# Reshaping an antibody interface against a bacterial DUF6036 protein

The target, a bacterial DUF6036 domain-containing protein: MNRDFSELLRAFNDHKVDYLVVGAHALAAHGHVRATKDLDVWIRPEIENARRTLQALESYGAPLHDLTEKDLAVPGTVFQIGIPPLRIVILTRIDGVEFAVAWQDRLHTNFGNESAWVISLKHLIANKKASGRPQDLVDVQTIEDGLS

The starting antibody Fv: VH: EVQLQESGPSLVKPSQTLSLTCSVTGDDITNGPWSWIRKFPGNKLEYMGYIGFDGSSKYHPSLKSRISITRDTSKNQHYLQLSSVTTEDTATYYCANTQYFYWGEGTLVTVSA VL: DIVLTQSPATLSVTPGDSVSLSCRASQSVSIFLHWYQQKSHESPRLLIKYAKMLESGIPSRFSGSGSGTDFTLSINSVETEDFGMYFCQQSEDKLRTFGGGTKLEIK

This is the structural model for those sequences.
């Protein structure tokens, strides 16, 4: 299944999914580009948003397997589409910050010809510090040193 | 390109309401908070307040009883109203989006009898 | 309300001098402190964002340092076009605030 990341984001936009791009693509949106294999998309874990997400994934043509609205309505679900370097990861939780809080500070940016909502730099830092993996701590250092 | 342009009167009499318009092109005003900032003759900047994604507004405490920031999404415009003005409100007024670092060109408003 | 205190209020220098401008926050703003230059009759010009990140198109003689509560804007070898007002601004709080400004003027 060779779909690019902008087609997924278009489907989410068309179906009015509440989502935030996180991870390395969010880091890139803030001017800190590094090589990445995944598009990480964090969705609001709520039943109406879960329904819209499933509709968007069907429209995109993702194999849903046994994924349900209830799975996407609770924090902690991870759903993957494809394999590196074109893997898309749908998340209902990230460490260190709640979706409702991050949503209030969301940023509008462009991914190719498609617009997208991105986590704020403040909440991206909070997430990476809470996750604490070696790459996450390197990313925090890069941000805090003002390196690009 | 996002562009912000202030418009409104350059002269307002004391006790009147100052009304300014910010016209935004190149972005949808529902896509972020939009702010008003003013610069006084002594080169001091004051952040007056903003209107958020949901259309709700938050204001600097010193202005809260006199200020209103509203929007019209169909015109892609947001507005400043400042009531009961005095000569101390003479300033250059900017509309801005400080999340993306966008600034308008500014408009000088003089409050004089 | 996060208060930003800039010092000195006025800094008189000769072109070629190197200078540092201070901004102190009343509480931590992490890296969410930005520096602007403003010349007469112009809109503020972003120099440094997020404490240390040089904005595109800004000369490399400008640099920023600090985090938390204490921040510095440095100008190596001041040029004649650098004279004017300098402001810090915090974005930790949604109600942004500005410092009182530092006037950089020719000696």
């Amino acid at each position: 299944m060779n779909r690019d990341f902008s087609e997924l984001l278009r489907a989410f936009n068309d179906h009015k999914v509440d989502y935030l791009v996180v991870g390395a693509h969010a880091l890139a949106a803030h001017g800190h580009v590094r090589a990445t294999k995944d598009l990480d998309v964090w969705i609001r874990p709520e039943i109406e948003n879960a329904r819209r997400t499933l509709q968007a994934l069907e429209s995109y043509g993702a194999p849903l397997h046994d994924l349900t609205e209830k799975d996407l309505a609770v924090p902690g679900t991870v759903f993957q589409i494809g394999i590196p370097p074109l893997r898309i990861v749908i998340l209902t939780r990230i460490d260190g910050v709640e979706f409702a809080v991050a949503w209030q500070d969301r940023l509008h940016t462009n991914f190719g010809n498609e617009s997208a909502w991105v986590i704020s730099l403040k909440h991206l830092i909070a997430n990476k510090k809470a996750s604490g993996r070696p790459q996450d701590l390197v990313d925090v250092q890069t941000i805090e040193d003002g390196l690009s | 390109e996002v562009q912000l342009q202030e418009s409104g009167p350059s002269l307002v009499k004391p006790s009147q309401t100052l009304s300014l318009t910010c016209s935004v092109t190149g972005d949808d005003i529902t896509n972020g908070p939009w702010s008003w900032i003013r610069k006084f003759p002594g080169n001091k900047l004051e952040y007056m307040g903003y209107i958020g994604f949901d259309g709700s507004s938050k204001y600097h405490p010193s202005l809260k009883s006199r200020i209103s920031i509203t929007r019209d999404t169909s015109k892609n415009q947001h507005y400043l109203q400042l009531s009961s003005v005095t000569t101390e409100d003479t300033a250059t007024y900017y509309c801005a989006n400080t999340q993306y670092f966008y600034w308008g060109e500014g408009t000088l408003v003089t409050v004089s009898a | 309300d996060i208060v930003l205190t800039q010092s000195p209020a006025t800094l008189s220098v000769t072109p070629g001098d190197s200078v540092s401008l201070s901004c102190r926050a009343s509480q931590s703003v992490s890296i969410f402190l930005h520096w602007y230059q403003q010349k007469s009759h112009e809109s503020p010009r972003l120099l440094i964002k997020y404490a240390k990140m040089l904005e595109s198109g800004i000369p490399s003689r400008f640099s920023g340092s600090g985090s938390g509560t204490d921040f510095t804007l440095s100008i190596n070898s001041v040029e004649t076009e650098d004279f004017g007002m300098y402001f810090c601004q915090q974005s930790e709080d949604k109600l942004r605030t500005f410092g009182g400004g530092t006037k950089l003027e020719i000696k």

The VH domain lay against target residues Asp105 to His108 and Trp117, a patch built largely from strands. VL covered the target's helical residues Leu121, Lys122, Glu144 and Asp145 and its loop residues Gly31 and His32, and also reached Asp105. Below, antibody residues carry a VH or VL label and unlabelled residues belong to the target. Numbering is sequential along each chain.

All structures and changes in binding described here were computed predictions, not experimental observations. Each design was made from the best one so far, called the parent.

## Polar contacts of the CDR3 loops and CDR-H1

VH Gln99→Pro was predicted to impair binding. In CDR-H3, the glutamine had hydrogen-bonded to the backbone of Asp105 and Arg106 while resting against Leu107. Proline kept only the Leu107 contact. It cannot donate a hydrogen bond and it restricts the shape of a loop, and either property may have contributed. The parent was kept.

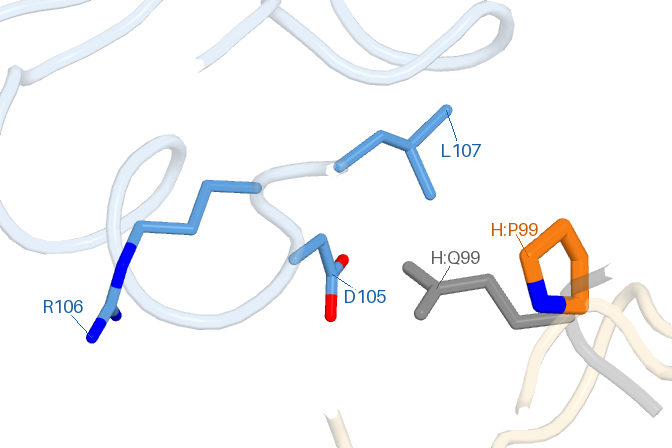
VH Gln99→Pro beside Asp105, Arg106 and Leu107, with the old side chain in gray, the new one in orange and target residues in blue. Only one of the repeated predictions is pictured each time, with dashes for its possible hydrogen bonds; some don't hold up in repeat predictions, and the text doesn't count them.

With VL Glu92→Thr, predicted affinity was far lower. This CDR-L3 glutamate had formed a salt bridge with Lys122, and the variant could not be placed reliably on the target. Threonine is short and uncharged, so loss of the charge pair was the likely cause. Glutamate stayed.

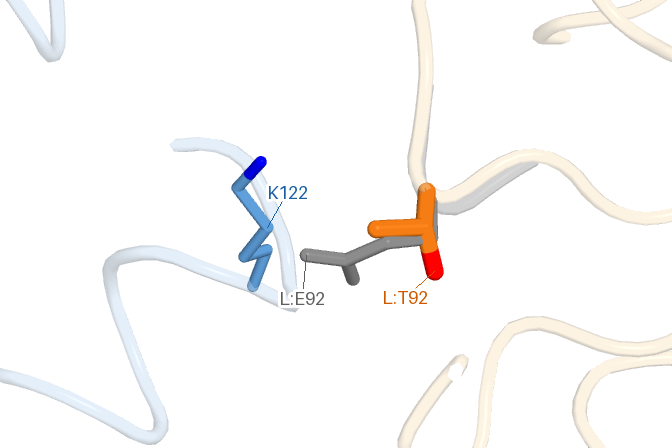
VL Glu92→Thr near Lys122, with the variant laid onto the parent's pose.

VH Gly32→Gln made the modelled interaction stronger. The CDR-H1 glycine had made no lasting contact, whereas glutamine reached the backbone of His108 and formed a hydrogen bond. A long amide side chain suits the exposed backbone groups of a strand, and this gain apparently outweighed the loss of the bond from VH Gln99 to Asp105. The design became the parent.

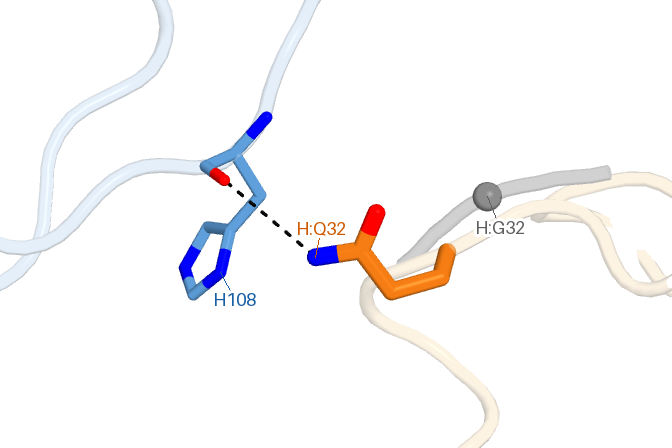
VH Gly32→Gln beside His108.

## The aromatic contacts and the helical surface

VH Phe53→Val + VH Tyr100→Ser + VL Lys52→Asn was expected to be a much weaker binder and was dropped. In the parent, VH Phe53 lay against Arg106 and Trp117, and VH Tyr100 touched Leu107 and bonded to the His108 backbone. VL Lys52 bonded to the Glu144 backbone and leaned on Asp145. No dependable complex emerged for the variant. Shortening all three side chains probably removed support from both sides of the site, but their separate effects could not be distinguished.

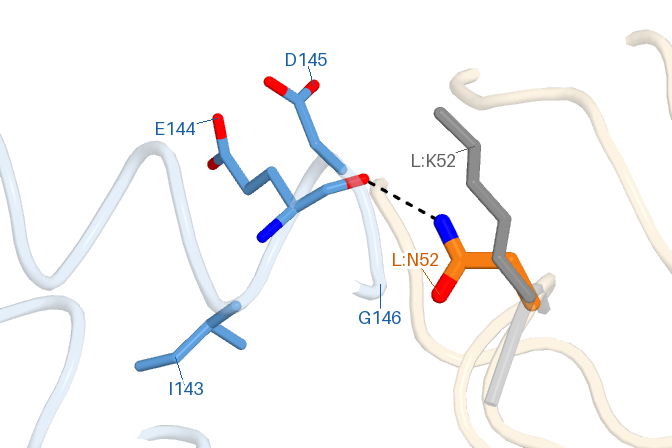
VL Lys52→Asn beside Ile143, Glu144, Asp145 and Gly146.

The modelled interface deteriorated sharply with VL Phe32→Ile + VL Tyr50→Asn + VL Lys94→Tyr, so the parent stood. VL Phe32 had rested on Lys122 and VL Tyr50 on Leu121, while VL Lys94 had made a hydrogen bond to Gln104 and a salt bridge with Asp105. The variant's position on the target was uncertain. Losing the rings over the helix or the charge opposite Asp105 could each have mattered.

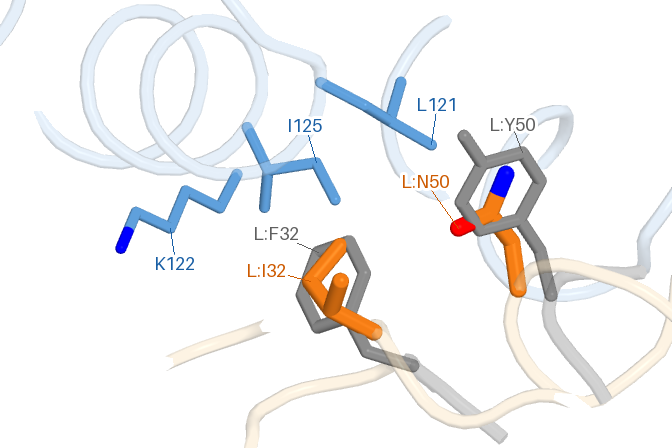
VL Phe32→Ile + VL Tyr50→Asn near Leu121, Lys122 and Ile125.

Predicted affinity was higher after VL Ser30→Tyr. The small CDR-L1 serine had no stable partner, but tyrosine lay against Ile125 and Glu144 and hydrogen-bonded to the latter. Its ring and hydroxyl plausibly suited a helical surface where a hydrophobic side chain sits next to an acidic one. Elsewhere, the backbone of VL Glu92 gained a hydrogen bond to Lys122, and VL Lys52 lost its bond to the Glu144 backbone. The replacement was carried forward.

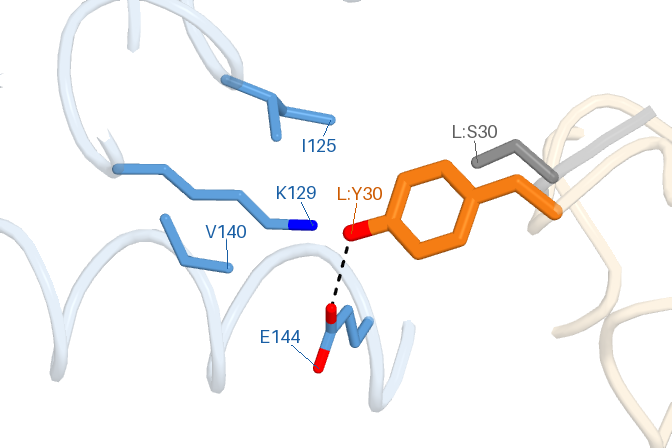
VL Ser30→Tyr among Ile125, Lys129, Val140 and Glu144.

VH Asp27→Ser + VL Tyr30→Gly + VL Tyr50→Trp made the modelled interaction far weaker. VH Asp27 had only grazed His108, and serine made no regular contact. Glycine gave up everything VL Tyr30 had done at Ile125 and Glu144, while the tryptophan kept Leu121 and also reached the target's His30.

Nearby, VL Phe32 gained contact with Leu121 and VL Lys52 recovered its bond to the Glu144 backbone. However, VH Asn31 lost a hydrogen bond to His108, and VL Met53 parted from the target's His32. Removing VL Tyr30 was a plausible cost, although this design did not isolate it. None of the replacements was kept.

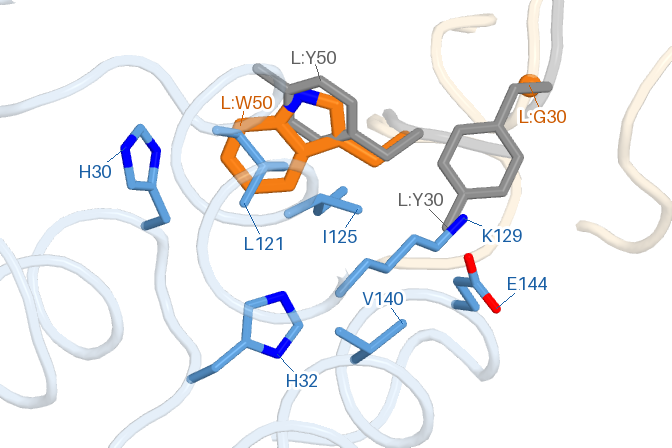
VL Tyr30→Gly + VL Tyr50→Trp with target residues including His30, Leu121, Ile125 and Glu144.

VL Tyr30→Arg was predicted to impair binding severely. The tyrosine's contacts with Ile125 and Glu144 gave way to a complex too uncertain to interpret. Arginine could in principle pair with Glu144, but it may have covered Ile125 poorly or been repelled by nearby Lys122 and Lys129. An acidic neighbour alone was a poor guide to the side chain this spot favored, and tyrosine remained.

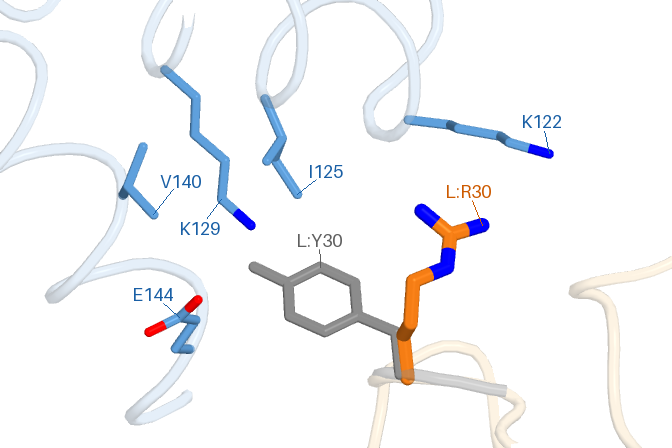
VL Tyr30→Arg, superimposed on the parent's pose, near Lys122, Ile125, Lys129 and Glu144.

## The strand patch and the neighbouring VL contacts

VH Phe53→Asp lowered predicted affinity and was not retained. In CDR-H2, the phenylalanine had lain against both Arg106 and Trp117. Aspartate formed a salt bridge with Arg106 but no longer touched Trp117, and VH Asn31 lost its hydrogen bond to His108. Nonpolar contact seemed to be worth more here than a charge pair, perhaps because charged groups pay a price for shedding water.

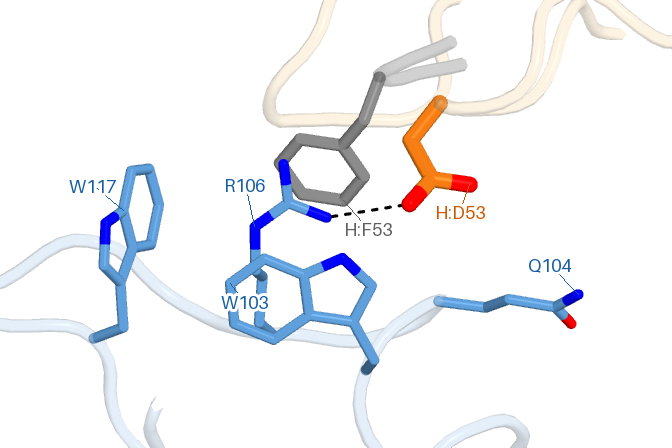
VH Phe53→Asp beside Trp103, Gln104, Arg106 and Trp117.

VH Gln99→Tyr left the modelled interaction about the same. In this parent the glutamine again bonded to the Asp105 backbone and touched Leu107, and tyrosine did both as well. VL Lys52 also regained its bond to the Glu144 backbone. The position apparently had room for a ring but gained little from it, so glutamine stayed.

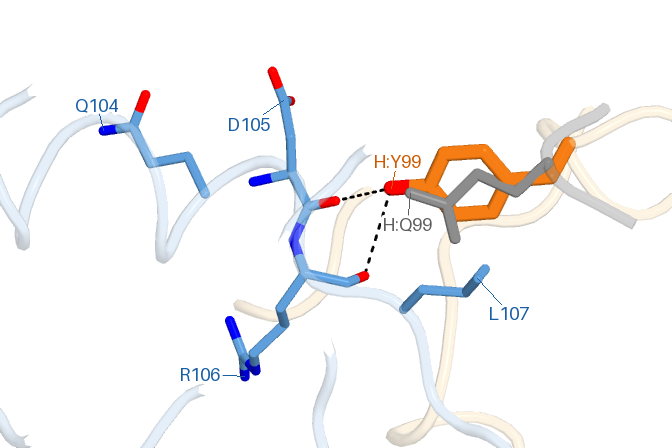
VH Gln99→Tyr alongside Gln104, Asp105, Arg106 and Leu107.

For VH Asn31→Tyr + VH Gln32→His + VL Ile31→Trp, predicted affinity was much lower. VH Asn31 had hydrogen-bonded to His108 and nestled against it and Trp117. VH Gln32 only brushed His108 in this parent, and VL Ile31 rested on Glu144. The variant had no well-defined binding arrangement. Three new rings may have crowded the interface, but no contacts were available to confirm that. The design was set aside.

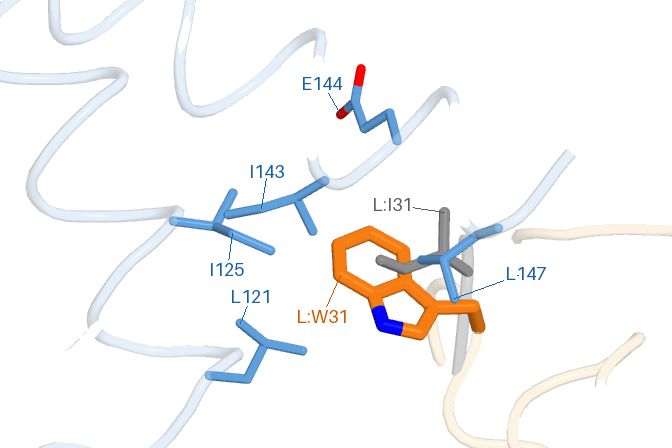
VL Ile31→Trp near Leu121, Ile125, Ile143, Glu144 and Leu147.

VH Tyr100→Met + VL Phe32→Gln + VL Tyr50→Leu was expected to be a far weaker binder, leaving the parent unchanged. VH Tyr100 had engaged Leu107 and the His108 backbone, while the two VL rings had covered Lys122 and Leu121. No trustworthy placement was found for the variant. Flexible or branched side chains may have been poor substitutes for these flat surfaces, though no single replacement could be blamed.

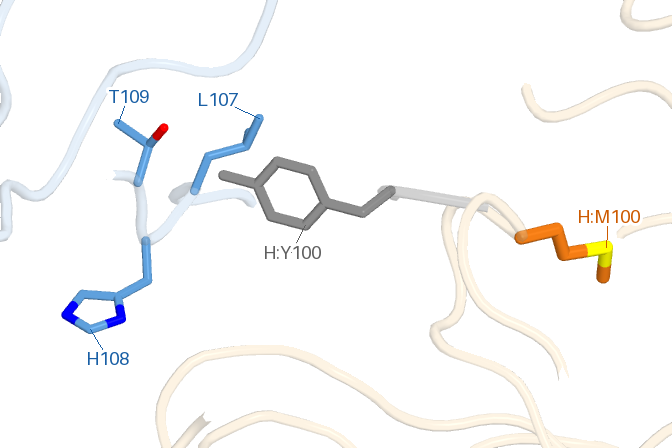
VH Tyr100→Met, overlaid on the parent's pose, beside Leu107, His108 and Thr109.

## The CDR2 loops

The modelled interface improved with VH Phe53→Leu + VL Tyr50→His + VL Arg96→Asn. Leucine preserved the contacts with Arg106 and Trp117, and histidine preserved the one with Leu121. Neither residue at VL position 96, in CDR-L3, touched the target consistently. Around them, VH Gln32 regained its bond to the His108 backbone and VL Phe32 reached Leu121, while VH Asn31 lost its His108 hydrogen bond and its Trp117 contact.

These exchanges did not clearly explain the gain, and none of the replacements was tried alone. They did suggest that VH position 53 could work with a nonpolar side chain lacking a ring. All three passed into the new parent.

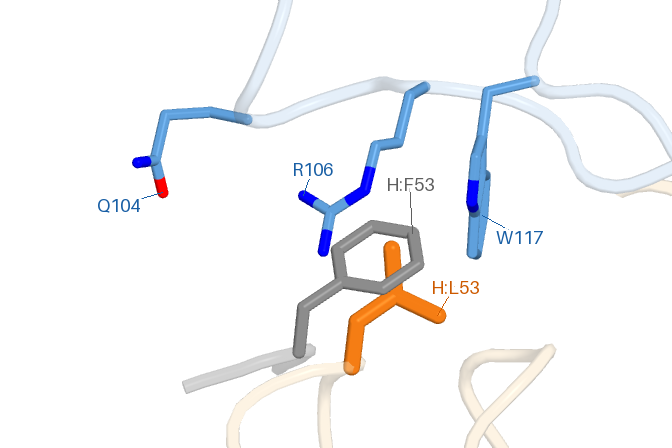
VH Phe53→Leu beside Gln104, Arg106 and Trp117.

Predicted affinity was essentially unchanged by VL Met53→Arg. The CDR-L2 methionine had lain against the target's Gly31, His32 and Gly146. Arginine kept those contacts, reached Ser148, and hydrogen-bonded to the target's His32 and to the backbone of its His30 and Gly31. The cost of desolvating and ordering a long, charged side chain may have cancelled the extra bonds. Methionine was retained.

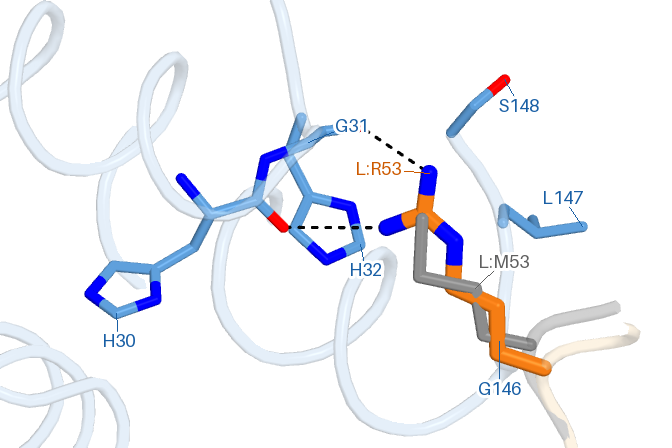
VL Met53→Arg with target residues including His30, Gly31, His32, Gly146 and Ser148.

## The CDR1 and CDR3 loops across the site

VH Asn31→Asp made no appreciable difference to predicted binding. The asparagine now simply rested against His108, and the similarly shaped aspartate did the same. The added charge formed no salt bridge, which may explain the lack of change. The parent kept asparagine.

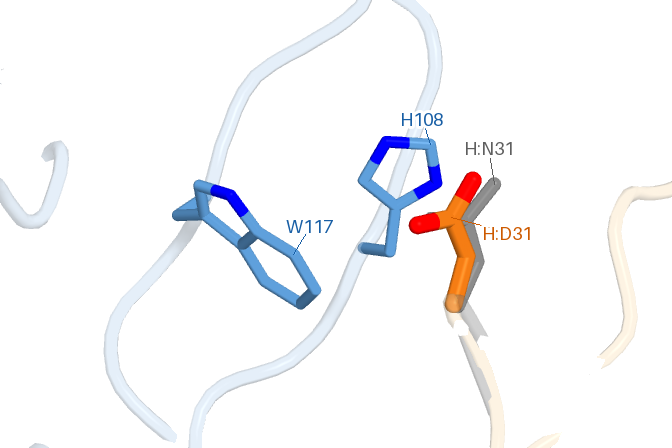
VH Asn31→Asp beside His108 and Trp117.

With VH Gln99→Ile + VL Tyr30→Glu + VL Lys94→Asn, the modelled interaction became much weaker. Isoleucine maintained the glutamine's contact with Leu107, but glutamate lost the tyrosine's hold on Ile125 and Glu144, possibly through repulsion by the latter. Asparagine offered Asp105 a hydrogen bond in place of the lysine's salt bridge. The antibody also shifted on the target, and VH Tyr100 lost contact with Leu107. Several of these losses could have contributed, and the design was discarded.

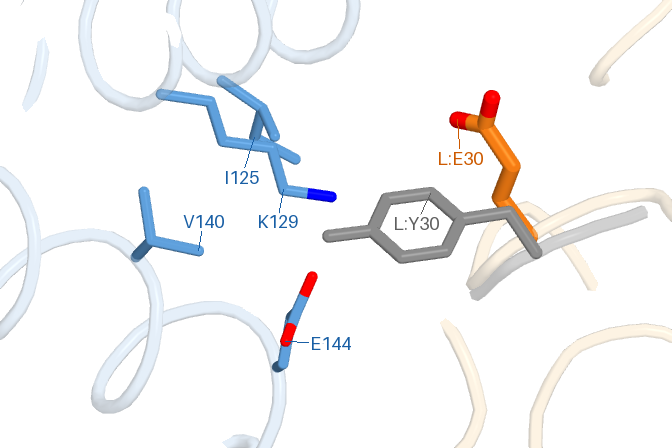
VL Tyr30→Glu among Ile125, Lys129, Val140 and Glu144.

## The interface as a whole

The best design carried VH Gly32→Gln + VH Phe53→Leu + VL Ser30→Tyr + VL Tyr50→His + VL Arg96→Asn. Its predicted affinity was far higher than that of the starting antibody, and its interface was modelled with confidence.

Its sequence: VH: EVQLQESGPSLVKPSQTLSLTCSVTGDDITNQPWSWIRKFPGNKLEYMGYIGLDGSSKYHPSLKSRISITRDTSKNQHYLQLSSVTTEDTATYYCANTQYFYWGEGTLVTVSA VL: DIVLTQSPATLSVTPGDSVSLSCRASQSVYIFLHWYQQKSHESPRLLIKHAKMLESGIPSRFSGSGSGTDFTLSINSVETEDFGMYFCQQSEDKLNTFGGGTKLEIK

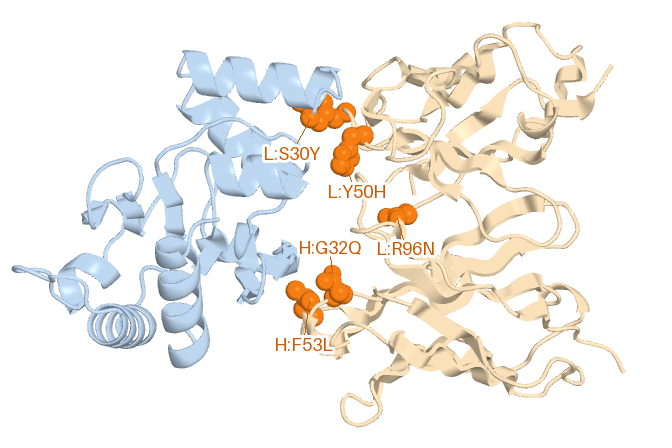
The whole final complex, with the target in pale blue, the antibody in pale orange and side chains that differ from the start as orange spheres.

On the target's helical surface, the predictions favored tyrosine at VL position 30, able both to cover Ile125 and to hydrogen-bond with Glu144, and an acidic side chain at VL position 92 opposite Lys122. Single replacements supported both preferences. Rings at VL positions 32 and 50 covered Leu121 and Lys122, and VL Lys94 paired with Asp105, but these positions were changed only in combinations, so their requirements were less certain.

On the strand patch, the predictions favored glutamine at VH position 32, within reach of the His108 backbone, and a sizeable nonpolar residue at VH position 53 against Arg106 and Trp117. VH Tyr100 engaged Leu107 and His108 and appeared worth keeping, although it too was never replaced alone. Tyrosine at VH position 99, aspartate at VH position 31 and arginine at VL position 53 were tolerated without predicted benefit.

The predictions argued against proline at VH position 99, aspartate at VH position 53, threonine at VL position 92 and charged residues at VL position 30. They also disfavored designs that removed several contacting rings at once. The clearest predicted gains came from giving small, unengaged CDR1 residues enough reach to meet the target while keeping the existing salt bridges and nonpolar contacts.